# Changes to a minibinder against bacterial FabZ

The target is bacterial 3-hydroxyacyl-[acyl-carrier-protein] dehydratase, FabZ.

Target sequence: MTESQDTPRTFPDLDVNGIKAILPHRYPMLMIDKIVDITLDGATGVKSVTANEPFFEGHFPQMPVMPGVLIIEAMAQTAAAYTAYVEEIDTEGKVVLFMGIEKAKFRHPVFPGEQLRIETKIASKRPPVWRYEAKAYVNGKLATEASFGAMLTEPK

Starting binder sequence: EETIEEALRSDDPELRVLASFAAIVRELLPIAEEAGDDEDYDYAGLSPDYLRRLYQRLLREIRRRRRQ

Modelled complex:
Amino acid sequence: MTESQDTPRTFPDLDVNGIKAILPHRYPMLMIDKIVDITLDGATGVKSVTANEPFFEGHFPQMPVMPGVLIIEAMAQTAAAYTAYVEEIDTEGKVVLFMGIEKAKFRHPVFPGEQLRIETKIASKRPPVWRYEAKAYVNGKLATEASFGAMLTEPK
Amino acid sequence: EETIEEALRSDDPELRVLASFAAIVRELLPIAEEAGDDEDYDYAGLSPDYLRRLYQRLLREIRRRRRQ
């Protein structure tokens, strides 16, 4: 039987402690509460958006809306964390360099009380560079989609 | 710019996190400026002025932490 080692691997969910073991991000910049549905090709980040988040101060005082830039940041954290996890990359002392955004579409505002489900997929792998497509949903509706790259590199 | 690139190489992970986020803001700013009249960006609450002010605040915080 030659197929047992070729069976696609699924990975245990990452709770916030699992994410903290991989990413250097901490409060208030750690955006992702957990990562689920993890495979070699993608994962789903989950973020609860609450009224007490510091980024609502000033955005906007009369109508709180999660800034689109922070949705992109949450996508990047999801992508970096699960990639390091499934690729078994030792992240200690390494730098994740954001390689640019090819696409960013904001289709629906995200409000306090909502939950973001951020589906990320690897579009290409050319280590140390990965490119991703990400879609963030609220209540099943597409709120944001983006395509971007990231590179893992050594500090000098 | 140079401040971000230097902070990305810091031994301080909090500084690297700030620098990484600043790089995202920098990359998004021209996209937001180009999409100025695009109604899709109205829903995100994005404005070039907001992103520009956020970027400057991040640079100030990066510089402040590097002086410590």

Every structure here is modelled, and every statement about binding is a prediction drawn from those models, with nothing measured.

## Helix 2 and the loop that follows

The first mutant is E27D+I31M. In the starting binder, the initial reference, E27 lies against target F98, G100 and I101, and I31 touches target I101. The predicted call: binding is up. D27 gives up target G100, while M31 extends to target E102 and K103. Methionine's longer reach may help, though the two changes cannot be separated. This mutant becomes the reference.

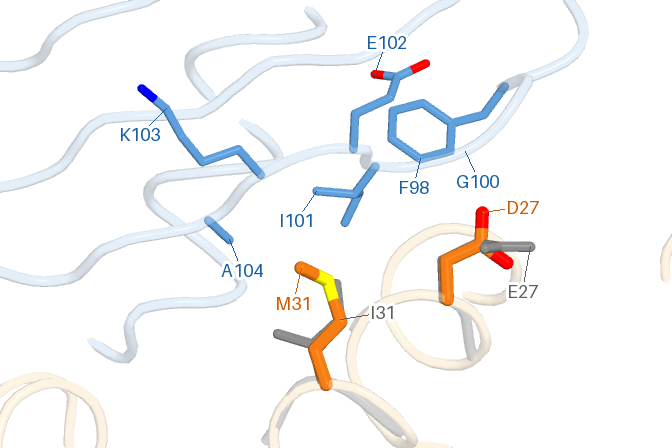
E27D+I31M beside target F98 and G100 to A104, with old side chains gray, new ones orange and target residues blue. Dashes in these pictures mark polar contacts in a single prediction; the text goes by what most predictions agree on, which may be fewer bonds.

Y43R changes a loop tyrosine that rests on target R107, H108 and P109. Modelled engagement with the target likely intensifies, and the change is kept. R43 retains only target P109, so the contacts do not explain the gain.

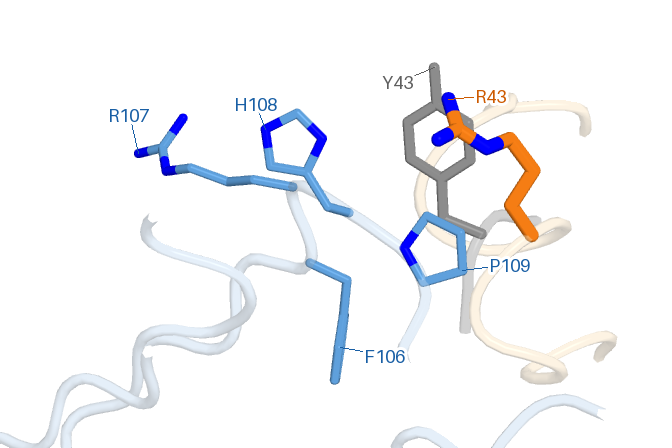
Y43R beside target F106, R107, H108 and P109.

## Along the target strand from V95 to F98

In L8A+R9F+S20N, the old L8 sits on target L97, R9 grazes target L97, P155 and K156, and S20 brushes target F98. This binder is predicted to stick better than the reference, and replaces it. A8 makes little contact, but F9 spreads over target V95, L97, T153 and K156, and N20 hydrogen-bonds to the backbone of target V96 and F98. Both the aromatic packing and an amide suited to an exposed strand edge are plausible contributors.

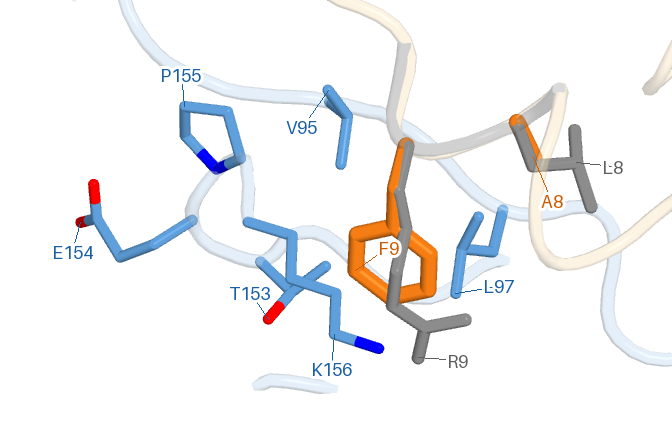
R9F and L8A beside target V95, L97 and T153 to K156.

## Contacts from helix 2 and the loops

N20I+D40I+L46I replaces that asparagine and two loop residues: D40, on target F106, and L46, on target G68, V69 and F106. The computed binding outlook is strongly negative. I40 adds target R107 and H108, I46 loses target V69, and I20 cannot make the side-chain hydrogen bonds to the strand. Their loss is a likely cost, though it is not isolated. The reference stands.

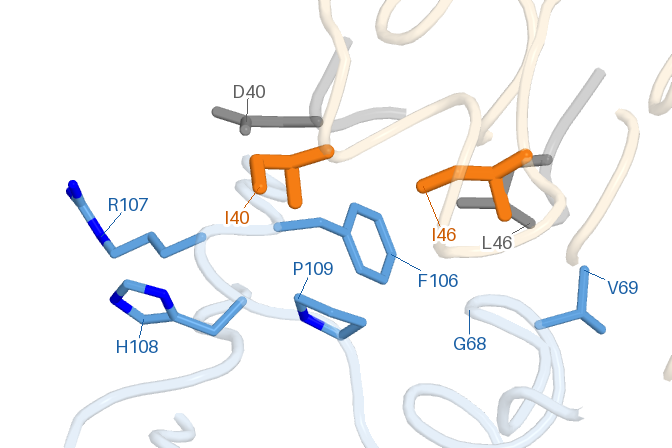
L46I and D40I beside target G68, V69 and F106 to P109.

F21R+L51I alters F21, nestled among target M29, V69, L70 and E73, and helix 3's L51, which skims target V69. The pair makes predicted binding weaker and is dropped. I51 still skims V69, while R21 loses it and forms a salt bridge with target E73. The ion pair probably does not repay placing a charge among nonpolar side chains.

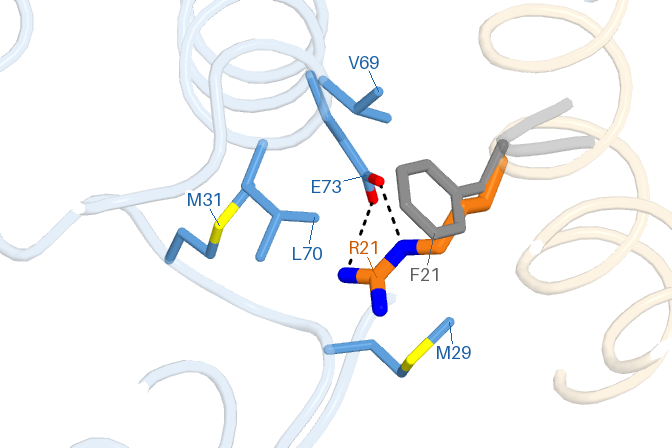
F21R among target M29, V69, L70 and E73.

V17L+D40Q changes V17, which meets target P24, H25 and M29, and D40, on target F106. The predicted call: binding is far down. L17 loses target M29, Q40 moves to target R107 and bonds to its backbone, and binder G45 loses its hydrogen bond to target H59. Leucine may fit the valine's space poorly, but either change could be responsible. Neither is kept.

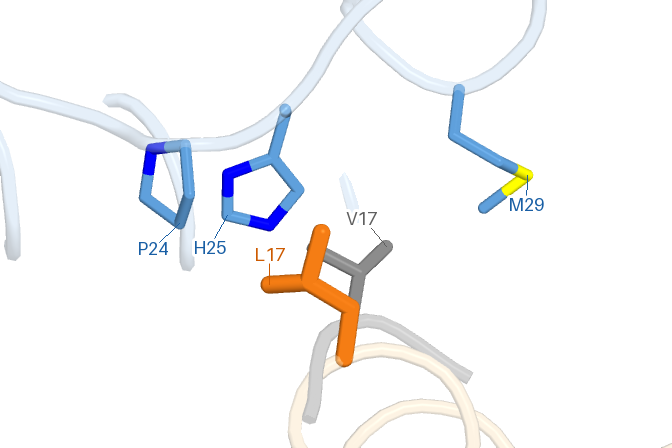
V17L beside target P24, H25 and M29.

D11R+Y41F involves two loops. D11 has no steady target contact, while Y41 leans on target F106 and hydrogen-bonds to the backbone of target A104. Engagement is expected to intensify, and both changes carry forward. R11 also finds no steady partner. F41 keeps F106 without the hydrogen bond, while binder R43 gains a bond to the target F106 backbone and binder L46 reaches target P67. The loop may settle better without the hydroxyl, although the charge reversal could also matter.

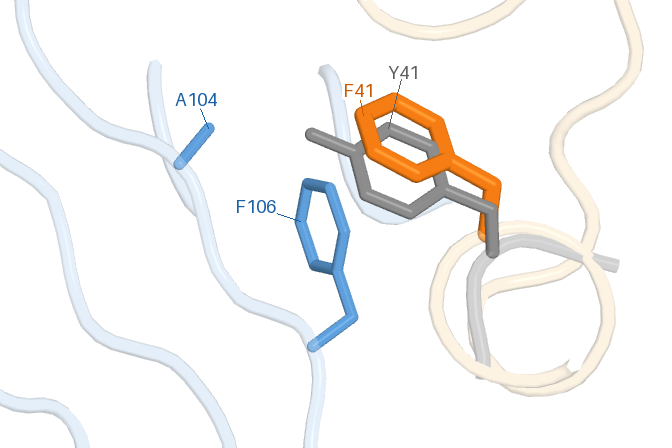
Y41F beside target A104 and F106.

## Helix 1 at the target's C-terminal end

F9D removes a ring that covers target L97, T153 and K156, at a position whose backbone pairs with that of K156. The binder bearing it is predicted to stick less well than the reference, so F9 stays. D9 touches target P155 and K156 and bonds to the latter's backbone, but leaves L97 and T153. Nonpolar coverage appears to count here.

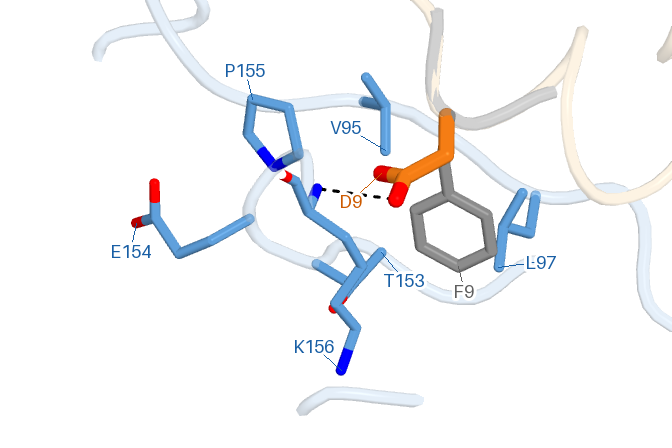
F9D beside target V95, L97 and T153 to K156.

## The surfaces around target F106 and V69

D40Y puts a large ring in place of the aspartate touching target F106. The modelled outlook for binding is negative, and D40 stays. Y40 spans target F106 to P109 and bonds to the H108 backbone, but binder R43 loses its hold on the same stretch. The tyrosine seems to gain contacts at its neighbour's expense.

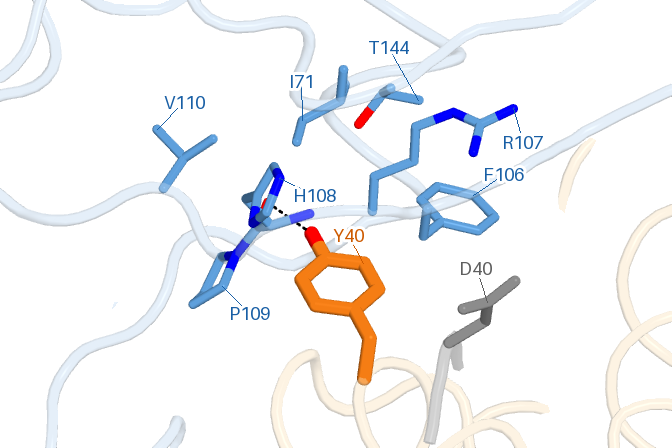
D40Y beside target I71, F106 to V110 and T144.

F21A trims away the ring lying among target M29, V69, L70 and E73. It makes computed binding much weaker and is discarded. A21 only brushes target M29 and E73, and binder R43 and L46 lose contacts too. This single change suggests that F21 is an anchor whose bulk also helps seat the rest of the binder.

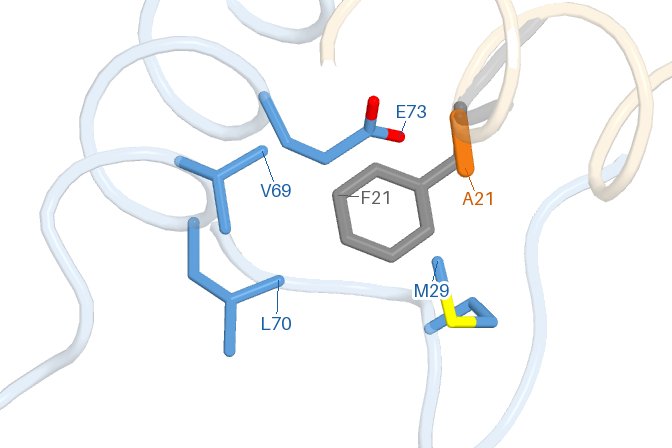
F21A among target M29, V69, L70 and E73.

F21I+R43W replaces the same ring along with R43, which bonds to the target F106 backbone and lies along R107 to P109. The predicted call: binding is sharply down. I21 holds target M29 and E73 but misses V69 and L70, and W43 covers target F106 to P109 without the hydrogen bond. Isoleucine may be too small for the site, though tryptophan could share the blame. The reference is unchanged.

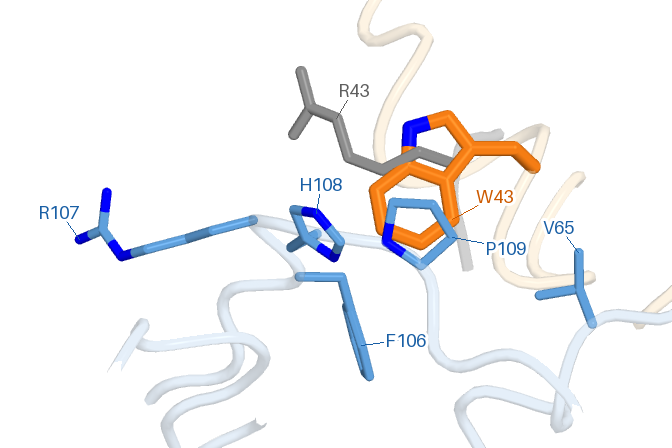
R43W beside target V65 and F106 to P109.

## The middle of helix 2

V25Y enlarges a residue that only just reaches target V69. Predicted engagement fades steeply, and V25 stays. The model cannot place this mutant reliably, so its contacts are unknown. There may simply be no room for a tyrosine.

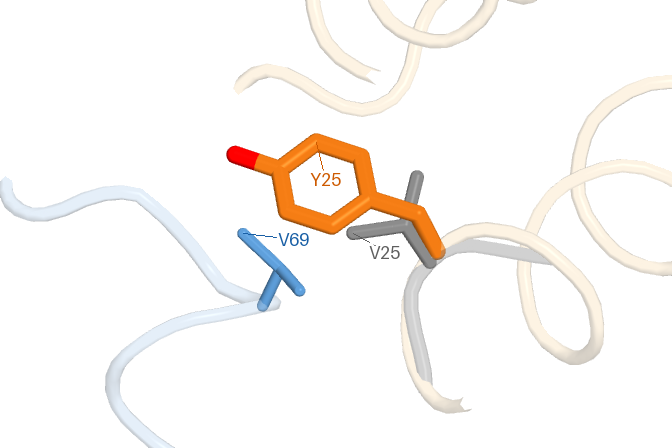
V25Y near target V69.

I24Y+L28Y changes I24, against target I72, E73 and F98, and L28, against target V69, I72 and I101. This binder is expected to stick far worse than the reference and is set aside. Its position on the target is also uncertain. Two bulky rings a helical turn apart plausibly crowd a surface that suits aliphatic side chains.

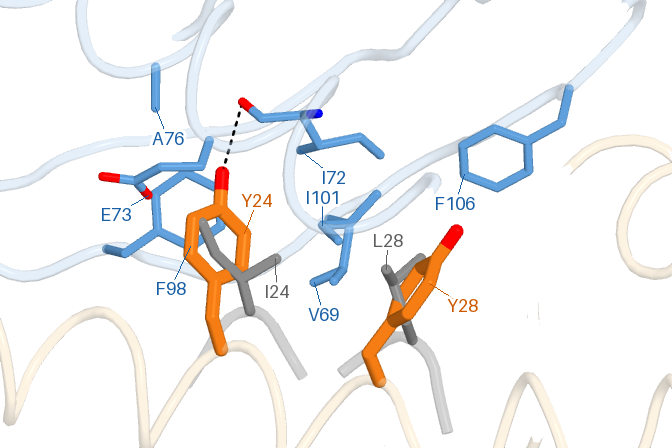
I24Y+L28Y near target V69, I72, E73, F98 and I101.

L28R changes only the leucine on target V69, I72 and I101. The predicted binding outlook is very poor, so L28 remains. No dependable bound arrangement emerges. A long, charged side chain is probably costly to bury against this nonpolar patch.

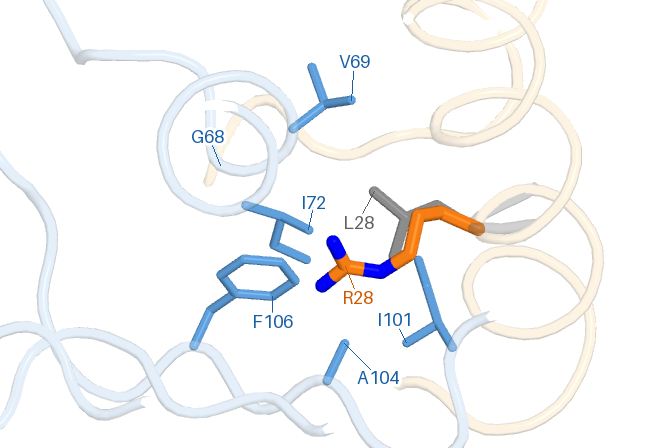
L28R laid onto the reference's pose, near target V69, I72, I101 and F106.

## The binder loop between target G68 and F106

G45S+L46V alters G45, whose backbone hydrogen-bonds to target H59, and L46, which contacts target P67, G68, V69 and F106. The pair makes modelled binding stronger and joins the reference. S45 forms a backbone-to-backbone bond with target G68, and V46 keeps only F106. Binder D40 now pairs with the target F106 backbone as R43 lets go of it, and binder L28 trades target I101 for F106. The benefit may come from reseating the loop, with neither change isolated.

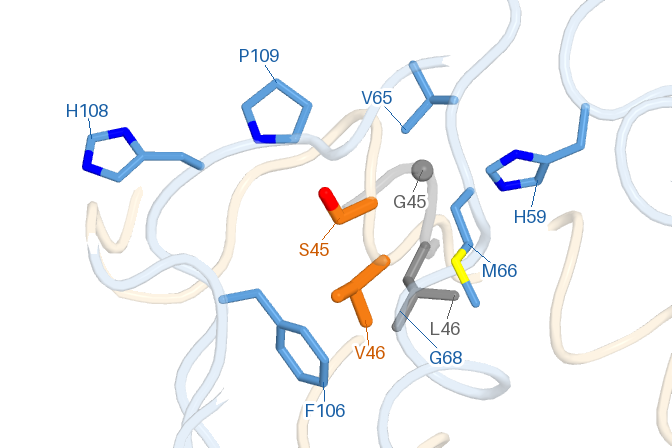
G45S+L46V beside target H59, V65, G68 and F106.

L28V+D42R+S45G changes L28, on target V69 and F106; D42, which pairs with the target F106 backbone and touches P109; and S45, bonded to target G68. The computed call: binding is down. V28 keeps both partners, R42 has no steady contact, and G45 returns to target H59. Binder D40 loses its contact with target K105, its backbone bond to F106 and its salt bridge with R107. A looser loop is a reasonable explanation, and the reference holds.

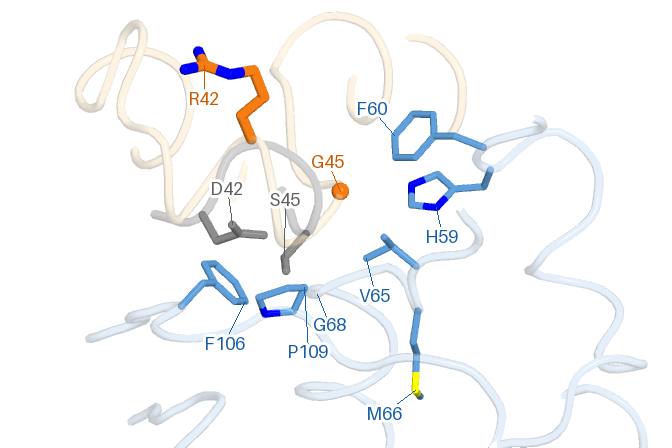
S45G and D42R beside target H59, G68, F106 and P109.

L28V+F41Y+S45G makes the same changes at L28 and S45 and adds a hydroxyl to F41, which rests on target A104 and F106. Engagement is predicted to fade, and the mutant is not kept. V28 touches only target V69, Y41 bonds to the target A104 backbone, and G45 again turns to target H59. Binder D40 loses the same interactions as before, which points toward the shared L28V or S45G without distinguishing them.

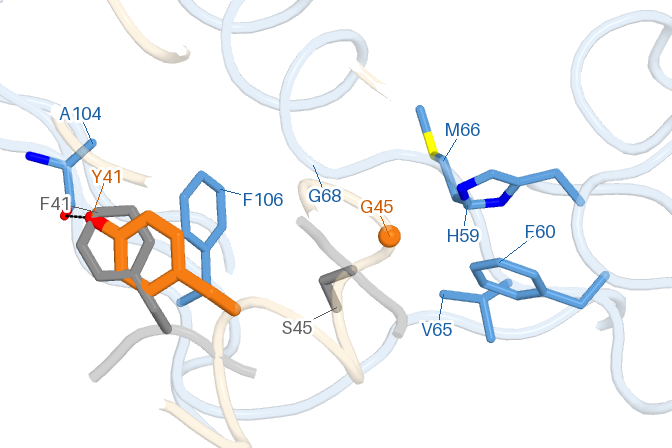
S45G and F41Y beside target H59, G68, A104 and F106.

## The whole interface

The best design is the reference established by G45S+L46V. It carries L8A+R9F+D11R+S20N+E27D+I31M+Y41F+Y43R+G45S+L46V, has a confidently modelled interface, and is predicted to bind far better than the start.

Final binder sequence: EETIEEAAFSRDPELRVLANFAAIVRDLLPMAEEAGDDEDFDRASVSPDYLRRLYQRLLREIRRRRRQ

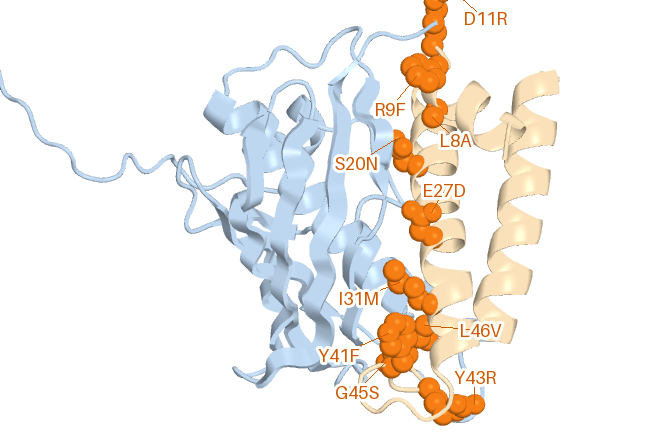
The final complex, with the target pale blue, the binder pale orange and side chains that differ from the start as orange spheres.

The predictions favor a closely fitted nonpolar face on binder helix 2. Its best-supported anchor is F21, against target M29, V69, L70 and E73, flanked by aliphatic V17, I24, V25 and L28. They also favor an aromatic residue at binder position 9, over target L97 and T153. An amide at position 20, bonding to the backbone of target V96 and F98, looks useful, though it is never tested alone.

In the binder loop, the favored arrangement pairs the backbones of D40 and D42 with target F106, and that of S45 with target G68. Binder F41 and V46 supply nonpolar packing on F106, D40 offers an acid to target R107, and arginine is preferred to tyrosine at position 43.

The models argue against shrinking binder F21, putting charge at positions 21 or 28 or an acid at 9, and adding tyrosine at 25, at 40, or at 24 and 28 together. They also caution against new contacts that cost neighbouring residues their own.